# Side-chain swaps in a minibinder against a DinB-like protein

The target is a DinB-like domain-containing protein from Bacillales.

Target sequence: MKKQDIVTHYESYSVWLESIKDLGRENWVKPVSDGKWPVAAVVAHLLFWDKYSLEQRFPFFKEGAVLENYPDFQSVNDAAGEYAKKHAQLEIIEELLSVRSQFLQMLQGMSEEKLDTAFKIGGTSLTVRDYFADFIEHDIHHKKQIMHAAGISV

Starting binder: MRKYSPKFRRRFKELARRFGRLFGYPVEKIDNLDVDNMTDEEVQEAIEKYGKIFGVDFTLDFLQ

In silico complex, binder last:
């Protein structure tokens, strides 16, 4: 996966996020499947984990760095769910777009060599490129989840 | 007839491991899943367990 593939993903994902501002209230609060999160909570989940990346991952991408596992990811997910209950659809989407704009700004300053920076999260080795590739899979999955719940073909 | 194909089982484990690495879940627990030799019921339980942990539905990758 080249830098441009990563940039293209975040650009196209931001276009899609703009489009879900038009998602009706019924679909915004609808669980993505029976017993699962509402669409609102899935979008807030993306927002909260992107903020975590900005604060606790991106500044520390250095060759040989050892970043800690996040021992309470369930607390982050629960906080995102509560945030979705208290904040408007447009507010949550605009915040996520703002964070994604910061991702794009940072990516523009990265070389392909920087993307090959090797580090660890806990005991698991990965590159910065691997980190983004994993988040892209996560993004694609949640887009499918939201679109399926809203009855929109992907 | 098996509900979960070998291809689906391997893809599920791969995605679970990638999300576990991303969110700081112990990937060793996911690496230890013997998905090829699990029953359909065991695979279903694992899908539900890790789906709850990561907030995802692993079956959606195979619905389109």
């Amino acid at each position: 996966m080249k830098k441009q593939d990563i940039v293209t993903h975040y650009e196209s994902y931001s276009v899609w996020l703009e489009s879900i501002k038009d998602l009706g209230r019924e679909n915004w609060v609808k669980p993505v499947s029976d017993g699962k999160w509402p669409v609102a909570a899935v979008v807030a989940h993306l927002l909260f984990w992107d903020k975590y990346s900005l604060e606790q991952r991106f500044p520390f991408f250095k060759e040989g760095a050892v970043l800690e596992n996040y021992p309470d990811f369930q607390s982050v997910n629960d906080a995102a769910g509560e945030y979705a209950k208290k904040h408007a659809q447009l507010e949550i989407i605009e915040e996520l777009l703002s964070v994604r704009s910061q991702f794009l700004q940072m990516l523009q300053g990265m070389s392909e060599e920087k993307l090959d920076t090797a580090f660890k999260i806990g005991g698991t080795s990965l590159t910065v490129r691997d980190y983004f590739a994993d988040f892209i899979e996560h993004d694609i999955h949640h887009k499918k989840q939201i679109m399926h719940a809203a009855g929109i073909s992907v | 007839m098996r509900k979960y194909s070998p291809k689906f089982r391997r893809r599920f484990k791969e995605l679970a491991r990638r999300f576990g690495r991303l969110f700081g879940y112990p990937v060793e627990k996911i690496d230890n899943l013997d998905v090829d030799n699990m029953t359909d019921e065991e695979v279903q339980e694992a899908i539900e367990k890790y789906g709850k942990i990561f907030g995802v539905d692993f079956t959606l990758d195979f619905l389109q």

Every structure and effect on binding described here is a computational prediction, not a measurement.

## Val56Ile and Asp57Gly

Q: What do Val56Ile and Asp57Gly do in a binder loop?

A: Together they are predicted to destabilize the complex. Both positions keep their contacts with target His141, but binder Leu60 loses target Gln145. Added bulk, lost charge or glycine's flexibility could be responsible.

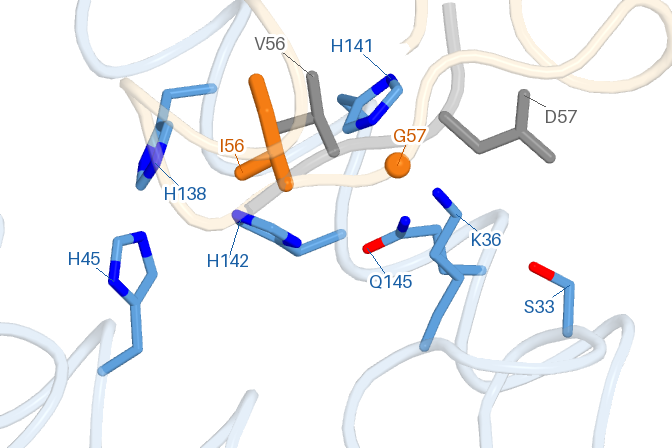
Val56Ile and Asp57Gly near target His141 and Gln145, with old side chains gray, new ones orange and target residues blue. Here and below, any dashes link polar atoms that lie close in one sampled model; the text follows the consensus of the predictions, so the two can differ.

## Gly24Asp

Q: How does Gly24Asp, just after the binder's first helix, fare?

A: It is predicted to be strongly deleterious. Glycine only grazes target Asn69 and Tyr70, and the candidate has no reliable pose. The loop may need glycine's small size or backbone freedom.

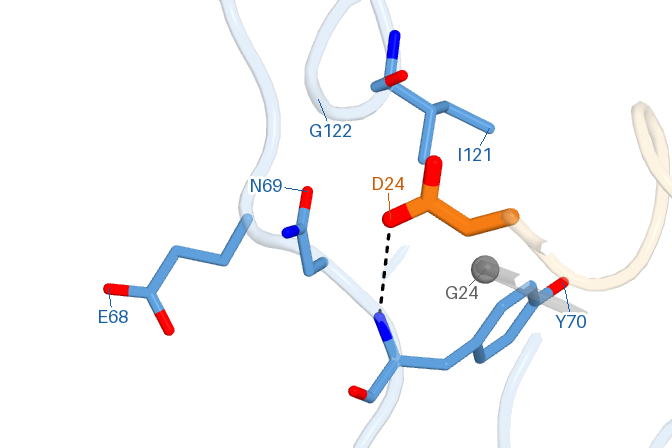
Gly24Asp beside target Glu68, Asn69 and Tyr70.

## Phe19Lys

Q: What follows from Phe19Lys in the first helix?

A: A large destabilization is predicted. Phenylalanine rests against target Glu137 and His138, whereas the lysine candidate cannot be placed confidently. A positive charge apparently cannot replace the ring, even beside a glutamate.

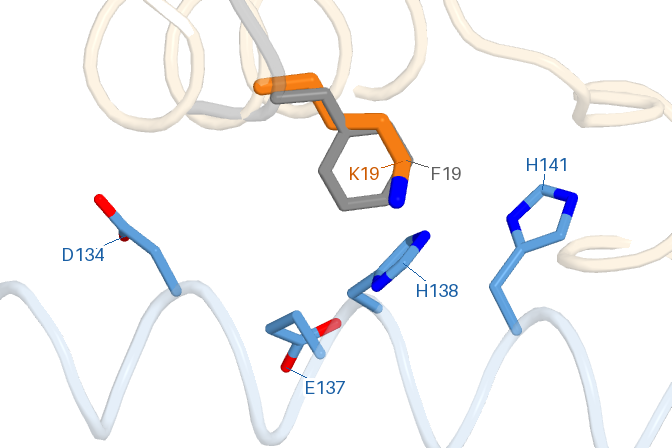
Phe19Lys with target Glu137 and His138.

## Arg21His

Q: What does Arg21His do further along that helix?

A: This swap is predicted to be deleterious. Arginine lies against target Thr124 and Leu126 and forms a salt bridge with target Asp134. The new pose is uncertain, but a shorter, mostly neutral histidine would probably lose that bridge.

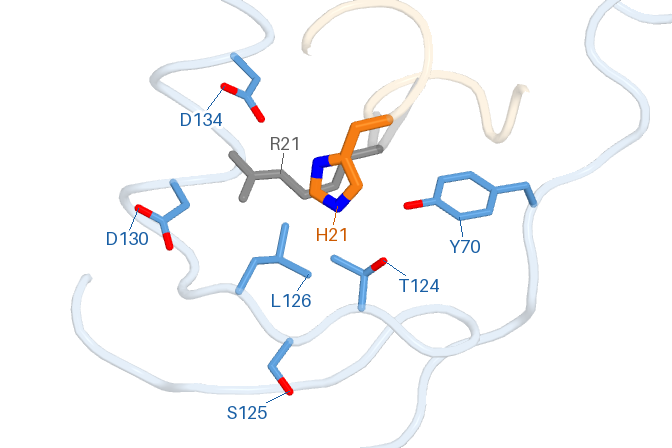
Arg21His near target Thr124, Leu126 and Asp134.

## Arg21Ala

Q: How does Arg21Ala compare with the running best?

A: It too is predicted to destabilize the complex. No dependable pose emerges, though alanine lacks both the charge to pair with target Asp134 and the length arginine uses for packing.

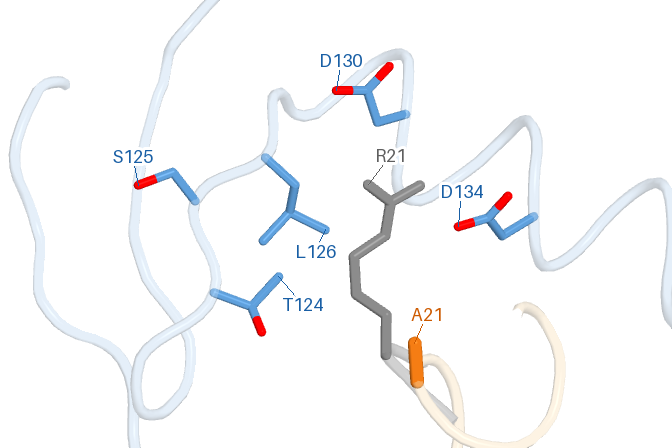
Arg21Ala near target Thr124, Leu126 and Asp134.

## Asp61Glu

Q: What comes of Asp61Glu in the fourth helix?

A: It is predicted to stabilize the complex, and this candidate replaces the start as the running best. Aspartate brushes target His141 and Lys144, glutamate only Lys144. The longer acid may approach the lysine more easily, but such faint contacts leave the cause open.

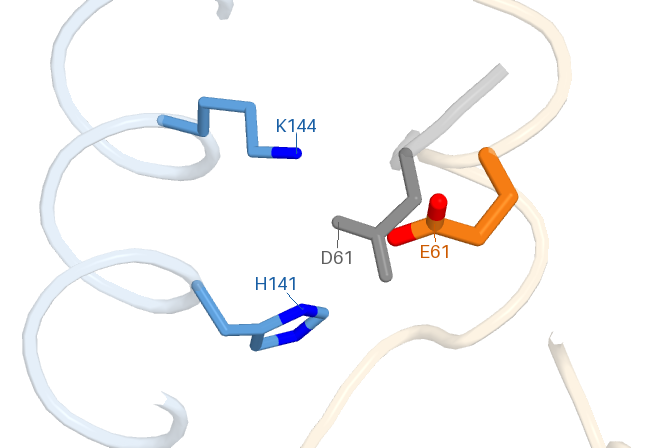
Asp61Glu with target His141 and Lys144.

## Asp57Ser

Q: What is the effect of the loop swap Asp57Ser?

A: It is predicted to be deleterious. Serine keeps the backbone hydrogen bond to target His141 and adds a hydrogen bond to target Gln145. Binder Phe62 gains packing against target Gln145 and His148, while binder Leu60 loses target His141 and Gln145. That rearrangement, or the missing charge, may outweigh the new bond.

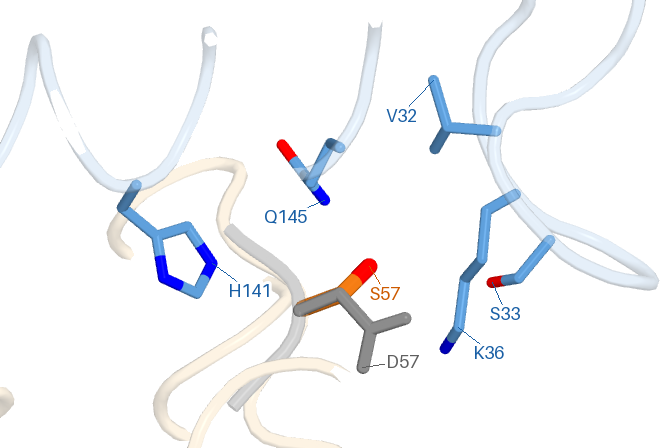
Asp57Ser near target Ser33, His141 and Gln145.

## Arg18Lys and Pro26Ala

Q: How do Arg18Lys in the first helix and Pro26Ala in the following loop fare?

A: The pair is predicted to destabilize the complex. Lysine keeps the salt bridge to target Glu137 but loses the one to Asp134, along with a hydrogen bond to the target's Ala133 backbone. Alanine gives up proline's packing against target Tyr70. Either swap could be responsible.

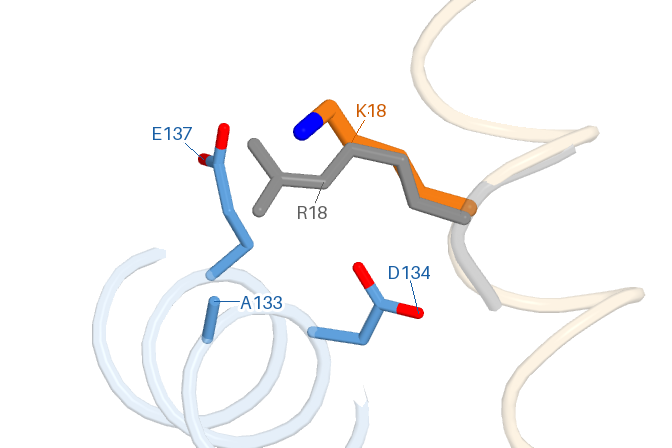
Arg18Lys with target Ala133, Asp134 and Glu137.

## Phe19Ser

Q: What happens with Phe19Ser in the first helix?

A: The swap is predicted to be highly deleterious. The ring's packing against target Glu137 and His138 disappears, and serine makes no lasting contact. This suggests that the site needs a broad side chain to cover it.

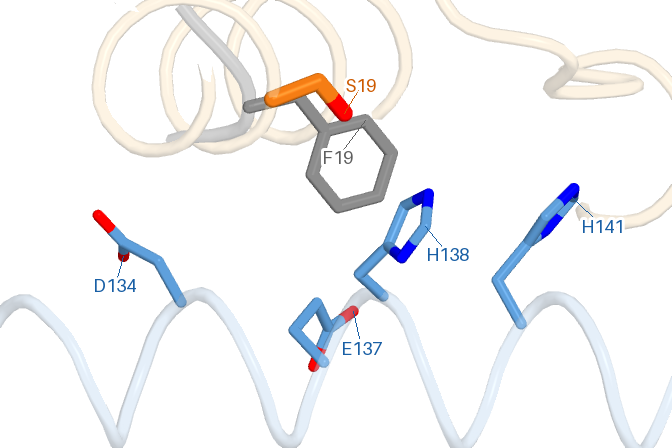
Phe19Ser with target Glu137 and His138.

## Ile53Leu

Q: What does Ile53Leu do in the third helix?

A: It is predicted to be beneficial and joins Asp61Glu in the running best. Both side chains sit against target Phe73, and binder Arg18 loses its bond to the target's Ala133 backbone. The contacts do not explain the gain, though leucine generally suits a helix better.

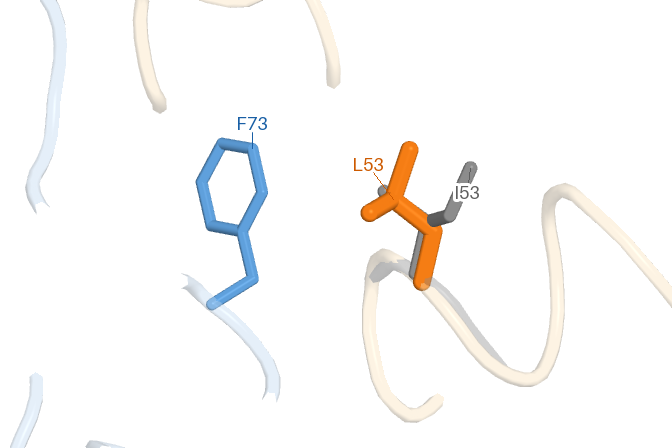
Ile53Leu beside target Phe73.

## Gly55Ser and Leu60Phe

Q: What results from Gly55Ser in a loop plus Leu60Phe in the fourth helix?

A: The combination is predicted to be deleterious. Serine hydrogen-bonds to target Asn77, which glycine only skims, and phenylalanine adds target His148 to leucine's contact with Gln145. These gains leave the result unexplained, and neither swap can be singled out.

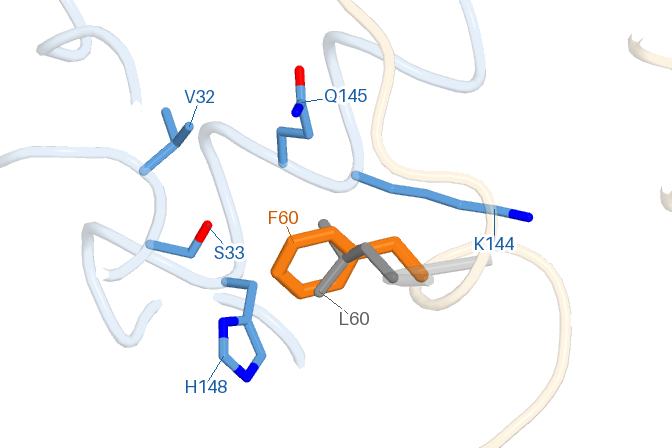
Leu60Phe near target Gln145 and His148.

## Leu22Arg and Gly24Asp

Q: How does Leu22Arg in the first helix fare alongside the loop swap Gly24Asp?

A: They are predicted to destabilize the complex greatly, and the pose is unreliable. Leucine nestles among target Tyr131, Asp134, Phe135 and His138, a largely aromatic patch that may disfavor arginine. However, Gly24Asp alone already brings a large predicted loss, so arginine's share is unknown.

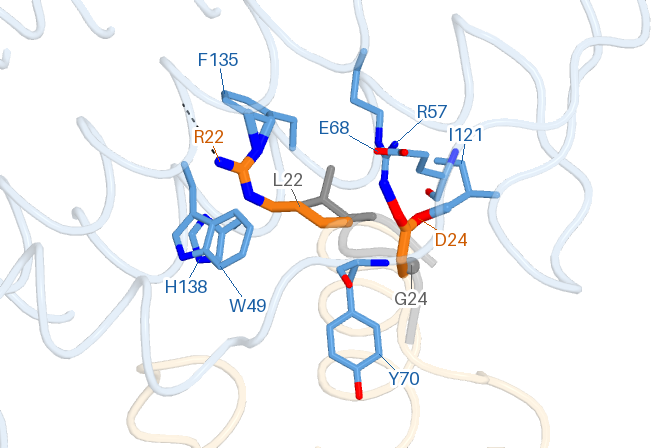
Leu22Arg and Gly24Asp near target Tyr70, Phe135 and His138.

## Arg21His with Leu53 and Glu61 in place

Q: What does Arg21His do to the current running best?

A: Here it is predicted to be strongly deleterious. Histidine still meets target Thr124 and Leu126 and gains a backbone hydrogen bond to target Tyr70. Yet it loses target Asp130, and the Asp134 salt bridge becomes a hydrogen bond. Binder Leu22 also loses target Tyr131. The new bonds seem a poor exchange for arginine's charge and reach.

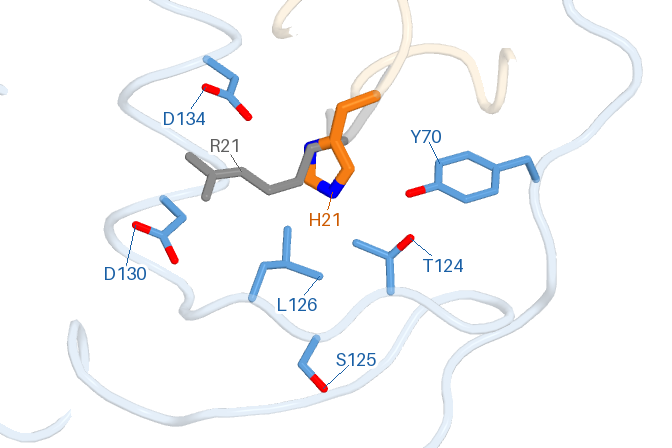
Arg21His with target Tyr70, Thr124, Leu126 and Asp134.

## Val56Ala and Leu60Ile

Q: What results from Val56Ala in a loop plus Leu60Ile in the fourth helix?

A: The pair is predicted to stabilize the complex, and both enter the running best. Alanine keeps valine's contact with target His141, while isoleucine extends the packing from target Gln145 to Lys144 and His148. Binder Asp57 gains a hydrogen bond to target Ser33, although binder Arg11 comes near the like-charged target Lys144. The segment may fit more closely, but the credit cannot be divided.

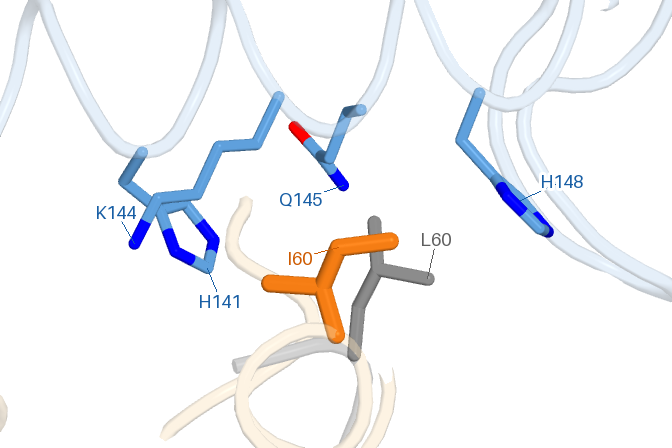
Leu60Ile with target Lys144, Gln145 and His148.

## Gly55Tyr and Asp57His

Q: What do Gly55Tyr and Asp57His do in the same loop?

A: They are predicted to be highly deleterious. Tyrosine leans on target Trp37, which glycine hardly reaches, and histidine adds contacts with target Val32 and Gln145. But the binder shifts: its Phe19 loses target Glu137, its Leu22 loses target Tyr131, and its Phe23 loses a backbone bond to target Tyr70. The bulkier loop may dislodge the first helix.

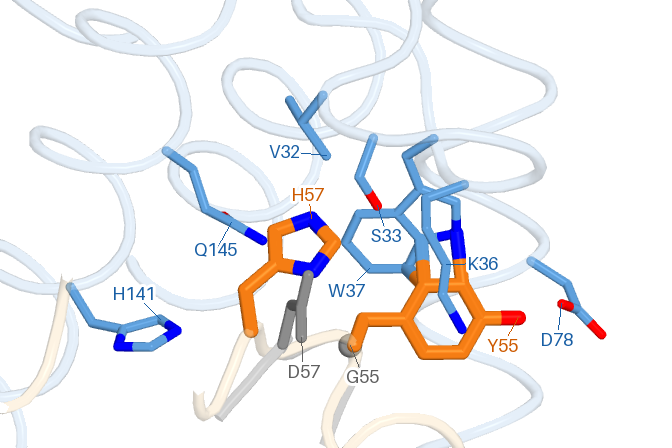
Gly55Tyr and Asp57His near target Ser33, Trp37 and Gln145.

## Phe19Pro

Q: How does Phe19Pro fare in the first helix?

A: Severe destabilization is predicted. Phenylalanine now covers target Glu137, His138 and His141, whereas the proline candidate has no trustworthy pose. Proline removes the aromatic surface and probably distorts the helix too.

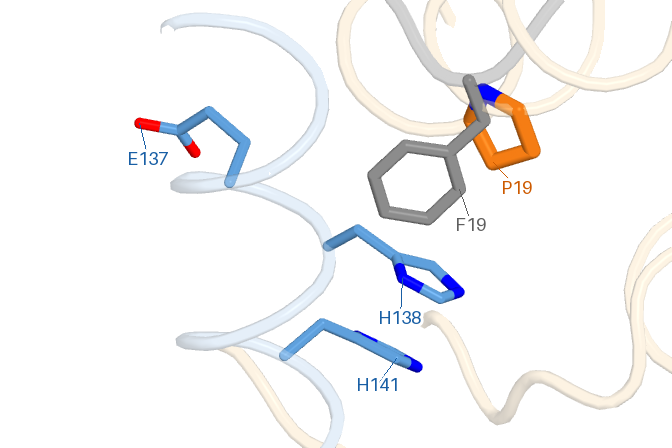
Phe19Pro with target Glu137, His138 and His141.

## Phe23Leu and Thr59Glu

Q: What follows from Phe23Leu in the first helix and Thr59Glu in the fourth?

A: The pair is predicted to be neutral and is not kept. Leucine retains target Trp49 and Phe73 but loses Tyr70 and His138, while binder Gly24 takes over the backbone bond to target Tyr70. New backbone bonds to target Asn77 and Gln145 may compensate. Neither residue at position 59 steadily touches the target.

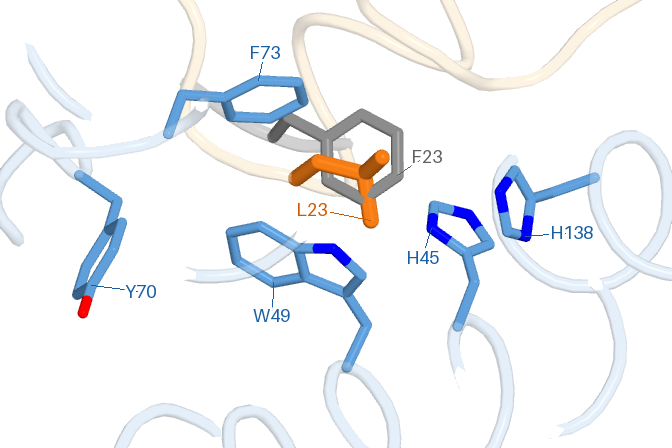
Phe23Leu among target Trp49, Tyr70, Phe73 and His138.

## Lys3His

Q: What does Lys3His do in the binder's N-terminal loop?

A: It is predicted to be neutral, so the running best stands. Neither side chain stays in contact with the target, which probably explains why little changes.

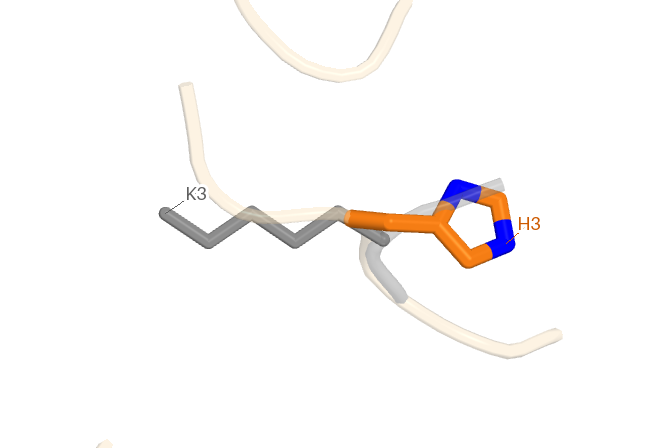
Lys3His, with no target residue close enough to draw.

## The overall best and what this target favors

The overall best carries Ile53Leu, Val56Ala, Leu60Ile and Asp61Glu, which together are predicted to stabilize the complex greatly relative to the start. Its interface is modelled with confidence.

Final binder: MRKYSPKFRRRFKELARRFGRLFGYPVEKIDNLDVDNMTDEEVQEAIEKYGKLFGADFTIEFLQ

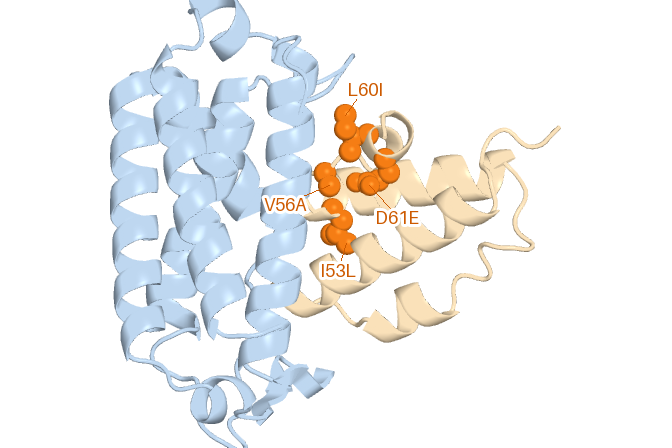
The final complex, with the target pale blue, the binder pale orange and the changed side chains as orange spheres.

The predictions favor a first helix that combines positive charges with hydrophobic packing. Binder Arg11, Arg18 and Arg21 pair with the target's acidic Asp134 and Glu137. Binder Phe19 covers target Glu137, His138 and His141, while binder Leu22 and Phe23 meet the neighboring aromatic surface. Leucine appears tolerable at position 23, at least alongside Thr59Glu.

Further along the binder, they favor Leu53 against target Phe73 and a compact Gly55, Ala56, Asp57 loop beside target His141. In the final model, binder Ile60 spans target Lys144, Gln145 and His148, and binder Glu61 forms a salt bridge with that lysine.

They disfavor lysine, serine or proline at binder position 19, histidine or alanine at 21, aspartate at 24, serine at 57, and bulky rings at 55 and 57 together. Extra contacts need not improve predicted binding, especially when they displace existing ones.